The target is a bacterial Arm DNA-binding domain-containing protein.

Target sequence: MKKENFTVTRISAYRCEDGKQQSIFWDAKTPGLGLRVTQSGSRAYVFESRLVGKTLRITIGDARVLDLGRAQLEATRLKALVGEGIHLSSRL

Starting nanobody, numbered sequentially along the chain: EVQLVESGGGLVQPGGSLRLSCAASGVTLSNSIMGWFRQAPGKGREFVATHVRYRGAGRTNYADSVKGRFTISRDNAGNSVYLQMNSLRAEDTAVYYCLFLDLPDDGGGSPYEYWGQGTQVTVSS

Computed backbone of the complex, before any changes:
């Protein structure tokens, strides 16, 4: 998926791709921050990171309740806690 | 109910050492972030160190101000985390709080975050 900076307008416009159960769109500004949009229309911010060949994914919160700025701050906090750094799996 | 109990704080001279412990009860999961934050009087809570355990993989992370002096470790069961603090300085004086972040294993569930009551570390002549 092509990365773009999240904006309030883009967040409201993303839709799950036809034929999929969910689509995840990634913020170019905030590494690891994504928006998960389900087939039924549910929207949640997620954080994703690579950890020694594993993918860690955490739901940050419902996008109807948590605004974009707070989601970006939380993703930044989670990145620091996980210690996202240089790792072979993050380059795949 | 998850509970965190910190111990090992105290008064120590500059250059000395202390070992903090944090025991989590009410948990059996190995997928978690455990770690330490600290708060000096009049300041915000500051990251110190974390130990991440996720699906058999692990990683430790440190704030730049403590690298080479502090070592975080975790017991084999994963319910306790330790912070070995060497070469202590006056600026390390703070209340140290244990963090437990329960990580879901099922591909994007919501984590639960728990904090301990804090243990005082004072580095003073």

Every structure and effect on binding described here was computed, not measured.

The first trial, Y54W/R55K/L103I/G108F, was predicted to be neutral. In CDR2, Trp54 kept the tyrosine's hydrogen bond to the backbone of target Thr55, and Lys55 added a backbone bond to target Lys54. In CDR3, Phe108 reached target Gln22 and Arg36, but two backbone bonds to the target's Arg57–Thr59 strand disappeared. Gains and losses may have cancelled, and the starting design remained the running best.

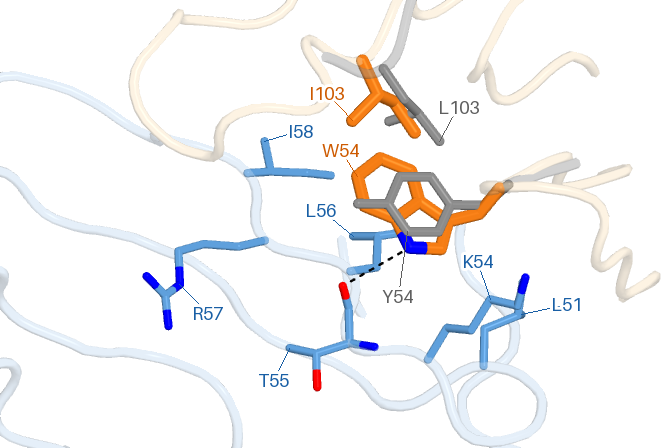
Y54W and L103I near target Leu51, Leu56 and Ile58, with old side chains gray, new ones orange and target residues blue. Each close-up shows one of several predicted models, with close polar atoms joined by dashes; the text follows the consensus of the predictions, so the two can differ.

R59M/G107W/G108H came out as deleterious in the prediction. Trp107 spread across target Ile24, Val46, Arg57 and Ile58, but the pose shifted and His108 lost the glycine's backbone bonds. Met59 also gave up the arginine's hydrogen bond to target Gly83, as its side chain has no donor.

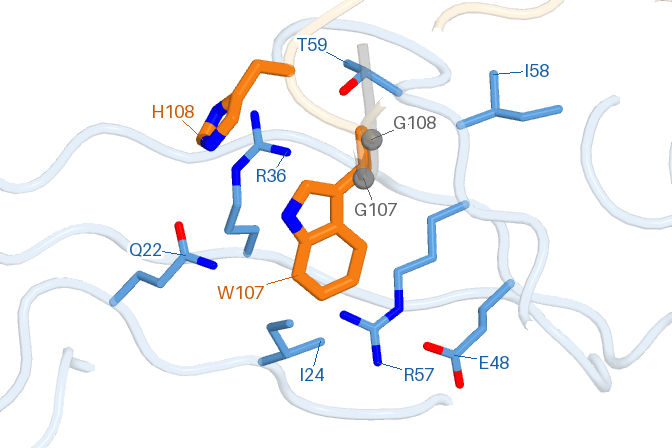
G107W and G108H near target Ile24, Arg36, Arg57 and Thr59.

Y54W/R55K/G107P/G109Y was predicted to be beneficial and became the running best. Trp54 extended its broad ring to target Ile58. Although positions 108 and 109 lost backbone bonds, the Pro107 backbone bonded to target Arg36 and Thr59, and binder Ser110 also engaged Thr59. Since the CDR2 pair had appeared in the neutral first trial, the different CDR3 edits probably mattered, perhaps because proline stiffened the loop.

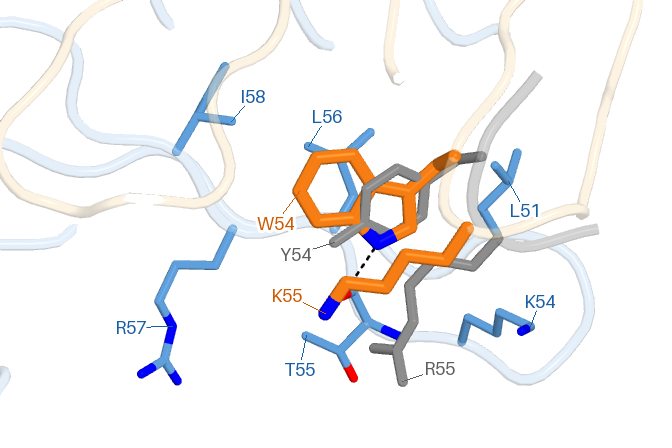
Y54W and R55K beside target Leu51 and Lys54 through Ile58.

The prediction for T50R/R59S/D105N was strongly deleterious. Arg50 bonded to the backbone of target Ala80, Leu81 and Gly83, but the pose shifted. Ser59 was too short to keep the arginine's contacts with target Arg50, Leu51 and Gly83, which may have outweighed the new bonds.

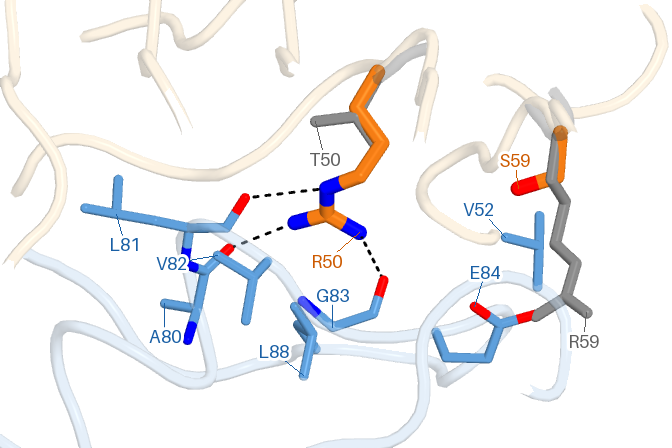
R59S and T50R near target Val52 and Ala80 through Glu84, with the old binder laid onto the new pose.

W54M/A57Y/E113D was also predicted to be strongly deleterious, leaving no reliable binding arrangement. It removed the tryptophan ring, enlarged an alanine nestled against target Leu51, Val52 and Lys54, and shortened the glutamate paired with target Arg77. Any of these could have been responsible.

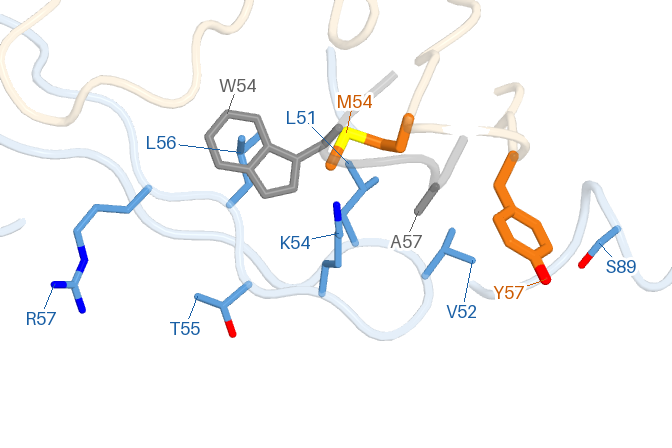
W54M and A57Y near target Leu51, Val52, Lys54 and Leu56.

With V52D/P107D/S110A, the predicted effect was severely deleterious, and the nanobody could not be placed with confidence. Binder Val52 had rested on target Leu51 and Val82, a greasy spot likely to disfavor a charge. Pro107 and the Ser110 hydroxyl were removed too, so the cause remained uncertain.

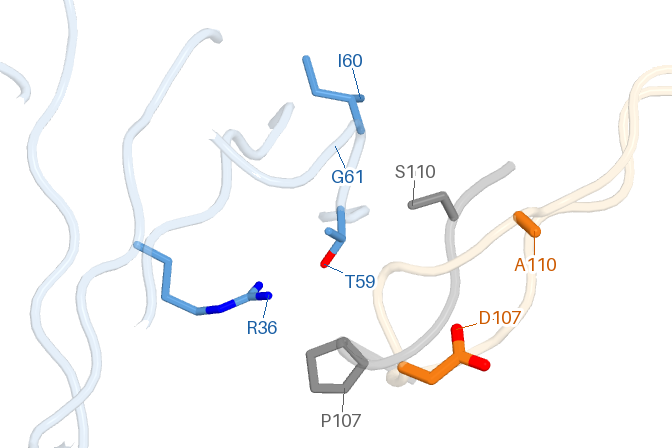
S110A and P107D near target Arg36 and Thr59, with the variant laid onto the earlier design's pose.

L103I/P107G/S110T/P111F was predicted to be highly deleterious. Phe111 added packing on target Leu78, but Gly107 and Thr110 lost their predecessors' hydrogen bonds and only grazed target Thr59. Removing two prolines may have loosened the loop.

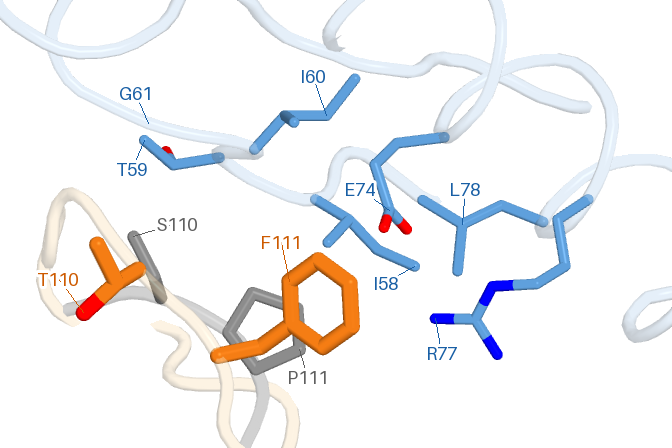
P111F and S110T near target Ile58, Thr59 and Leu78.

Next, K55N/A57S/R59K/P111I had a strongly deleterious predicted effect. The replaced residues had touched target Leu51, Val52, Lys54, Ile58 and Gly83. No trustworthy pose emerged to show which loss mattered.

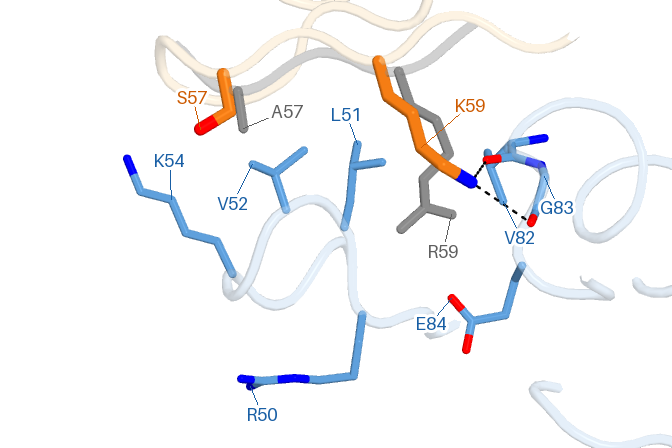
R59K and A57S near target Leu51, Val52 and Gly83.

K55R/A57D/D106S was predicted to be very deleterious. Arg55 preserved the lysine's contacts, and Ser106 only brushed target Thr59. Asp57 formed a salt bridge with target Lys54 but lost the alanine's packing on target Leu51 and Val52, suggesting that a charge pair was a poor exchange for that nonpolar fit.

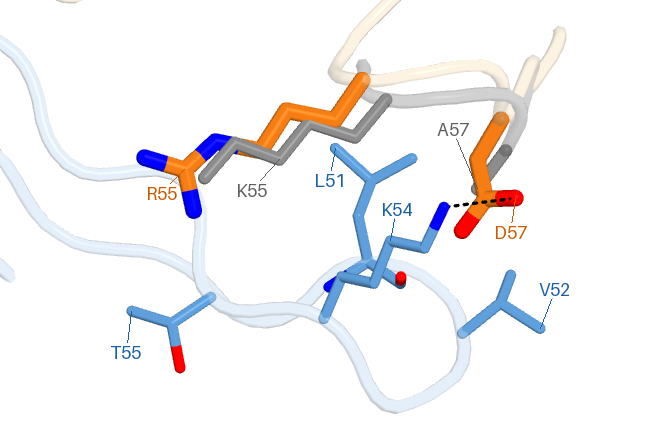
A57D and K55R beside target Leu51, Val52 and Lys54.

For A57I/R59L/S110G, the forecast was again strongly deleterious. Leu59 reached target Val52 and His87 but lost the arginine's bond to the backbone of target Arg50. Binder Ile57 and Val52 both lost touch with target Leu51, so adding hydrophobic bulk seemed to disturb the fit.

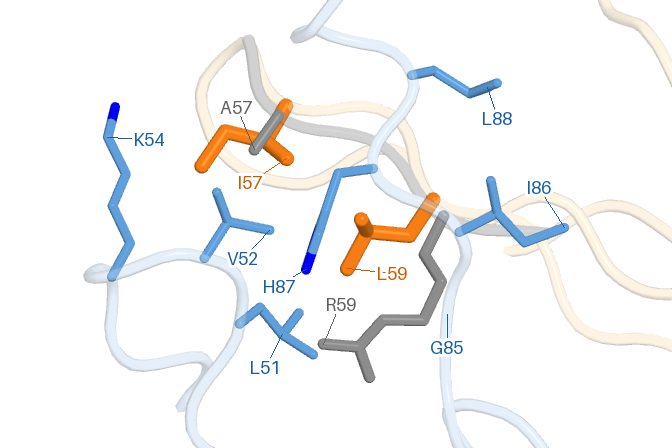
R59L and A57I near target Leu51, Val52, Lys54 and His87.

L101K/L103A/Y109G/S110G was predicted to be deleterious. The nanobody took a different pose, with Lys101 bonding to the backbone of target Leu81 and Gly85. Ala103 left target Ile58, and neither new glycine held a steady contact, apparently weakening CDR3's hold on that strand.

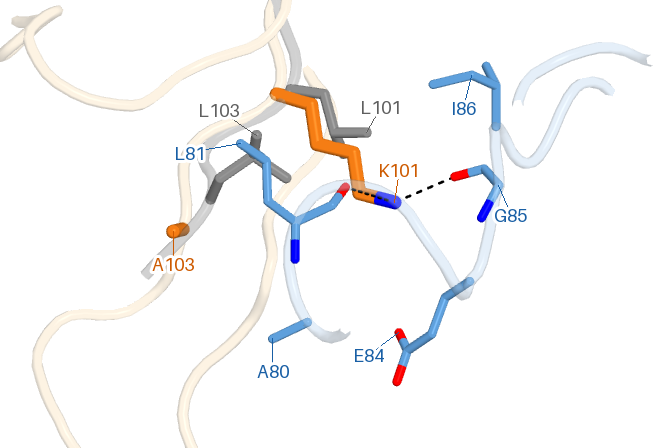
L101K and L103A near target Leu81 and Gly85, with the old binder laid onto the new pose.

P107V/S110G/P111K registered as strongly deleterious in the prediction. Val107 and Gly110 lost the hydrogen bonds their predecessors had made to target Arg36 and Thr59. Lys111 gave up the proline's packing on target Ile58 and found no lasting partner.

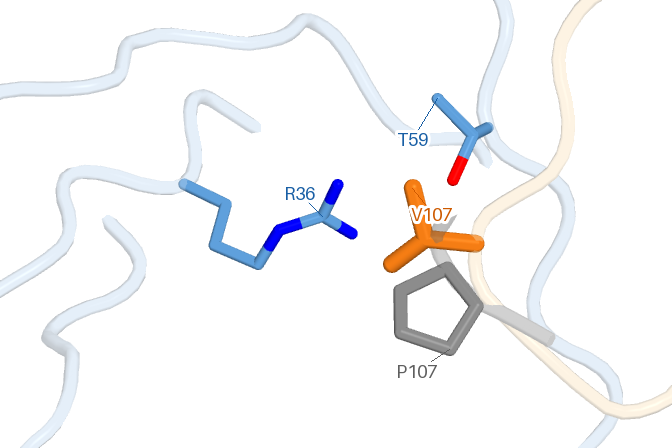
P107V beside target Arg36 and Thr59.

L29T/L101I/Y112K was predicted to be beneficial and was carried forward as the running best. Positions 29 and 112 made no steady target contact before or after, and Ile101, like the leucine, only skimmed the target helix around Leu81. A few packing contacts elsewhere were lost, so the contacts did not explain the gain.

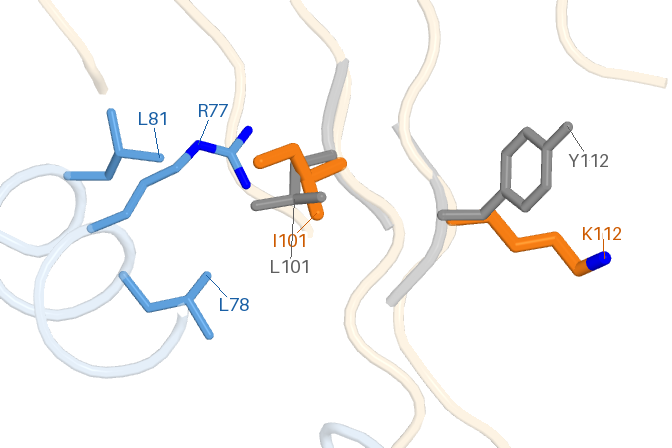
L101I and Y112K with target Arg77, Leu78 and Leu81.

L103I/S110A/P111K also had a beneficial predicted effect and became the running best. Ile103 stayed on target Ile58, while Ala110 traded a hydrogen bond for packing on target Thr59. Lys111 lay across target Ile58 and Leu78 and formed a salt bridge with Glu74, despite the like charge of nearby Arg77. Its backbone also bonded to that of target Thr59. Lysine had found no partner here alongside Val107 and Gly110, so its value probably depended on the surrounding loop.

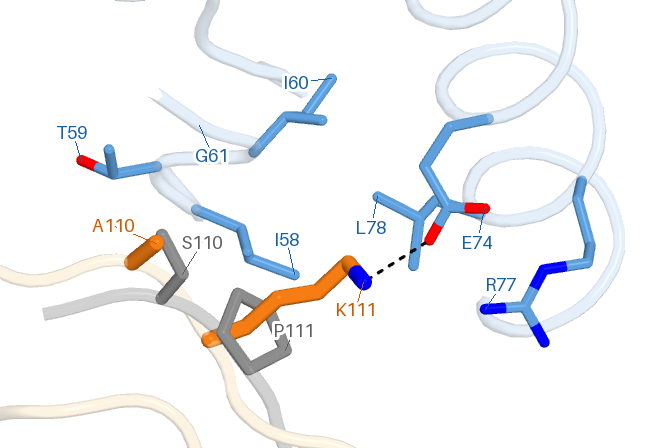
P111K and S110A near target Ile58, Thr59, Glu74, Arg77 and Leu78.

The predicted effect of W54V/A57T/I103P/E113Y was severely deleterious, with no dependable pose. Valine was unlikely to cover the tryptophan's footprint on target Leu51 and Lys54 through Arg57, and tyrosine could not replace the salt bridge to target Arg77. The edits at 57 and 103 also altered packing residues, so no single cause stood out.

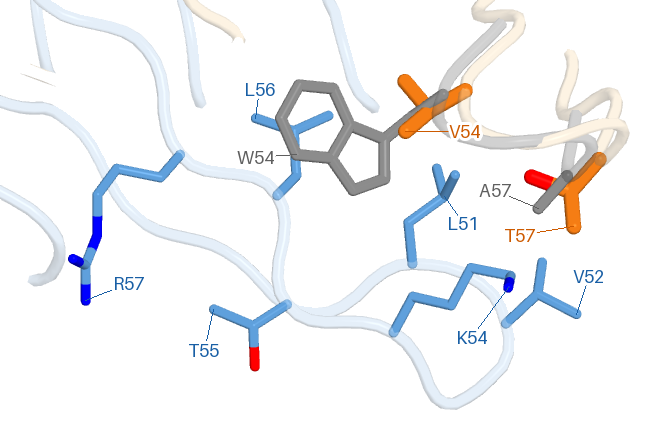
W54V and A57T near target Leu51, Val52 and Leu56, with the variant laid onto the earlier design's pose.

A57E/I101W/A110Y was predicted to be strongly deleterious. In a different pose, Trp101 lay against target Leu73, Thr76 and Arg77, while Tyr110 lost the alanine's contact with target Thr59. Glu57 left target Val52 and Lys54 and sat near Glu84, where repulsion would be expected.

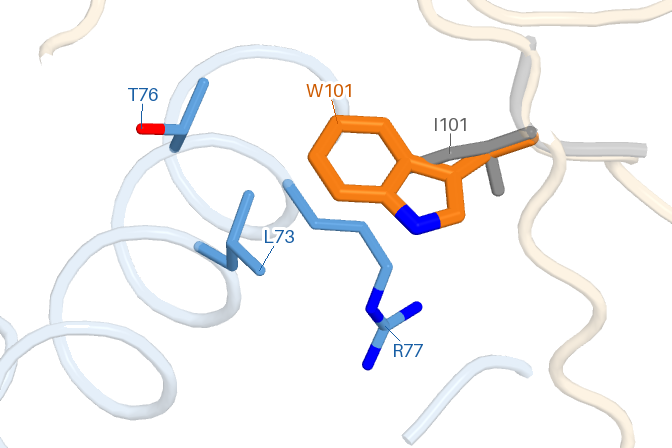
I101W beside target Leu73, Thr76 and Arg77, with the old binder laid onto the new pose.

I101V/P107A/Y109H was deleterious according to the prediction. Val101 lost only faint contacts, His109 still grazed target Thr59, and Ala107 kept the backbone bonds to target Arg36 and Thr59. The contacts offered little explanation, though losing proline's rigidity may have contributed.

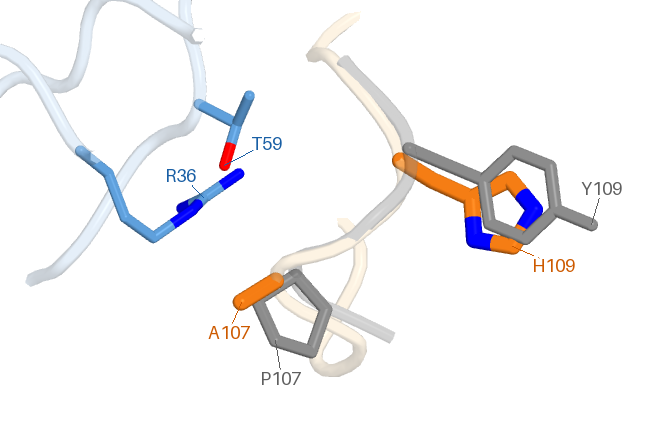
P107A and Y109H near target Arg36 and Thr59.

The overall best design came from the fourteenth trial and carried L29T/Y54W/R55K/L101I/L103I/G107P/G109Y/S110A/P111K/Y112K. It was predicted to bind far better than the start, with a confidently modelled interface.

Final sequence: EVQLVESGGGLVQPGGSLRLSCAASGVTTSNSIMGWFRQAPGKGREFVATHVRWKGAGRTNYADSVKGRFTISRDNAGNSVYLQMNSLRAEDTAVYYCLFIDIPDDPGYAKKEYWGQGTQVTVSS

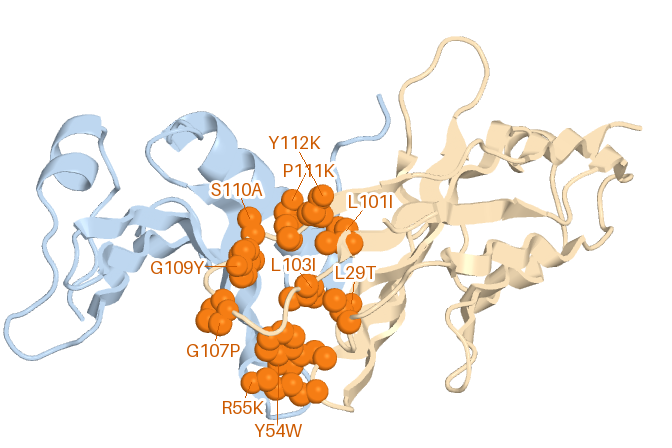
The final complex, with the target pale blue, the binder pale orange and side chains that differ from the start as orange spheres.

Against this target, the predictions favored nonpolar cover for target Leu81 from binder Phe37, Phe47 and Thr50. In CDR2, they favored hydrophobic Val52 against target Leu51 and Val82, a large aromatic at 54 along the target strand, a small alanine at 57, and the long, polar Arg59, which finally paired with target Glu84. In CDR3, they favored an aliphatic residue at 103 on target Ile58, Pro107 with its backbone bonded to target Arg36 and Thr59, and a small residue at 110. Binder Lys111 and Glu113 supplied opposite charges for target Glu74 and Arg77.

The predictions disfavored designs that put an acid at binder position 52, enlarged Ala57, replaced Arg59 or Pro107, shrank Trp54, or put glycine at 110. New contacts that came with a moved pose never brought a predicted gain. Because every trial combined several edits, these preferences are inferences about positions in context.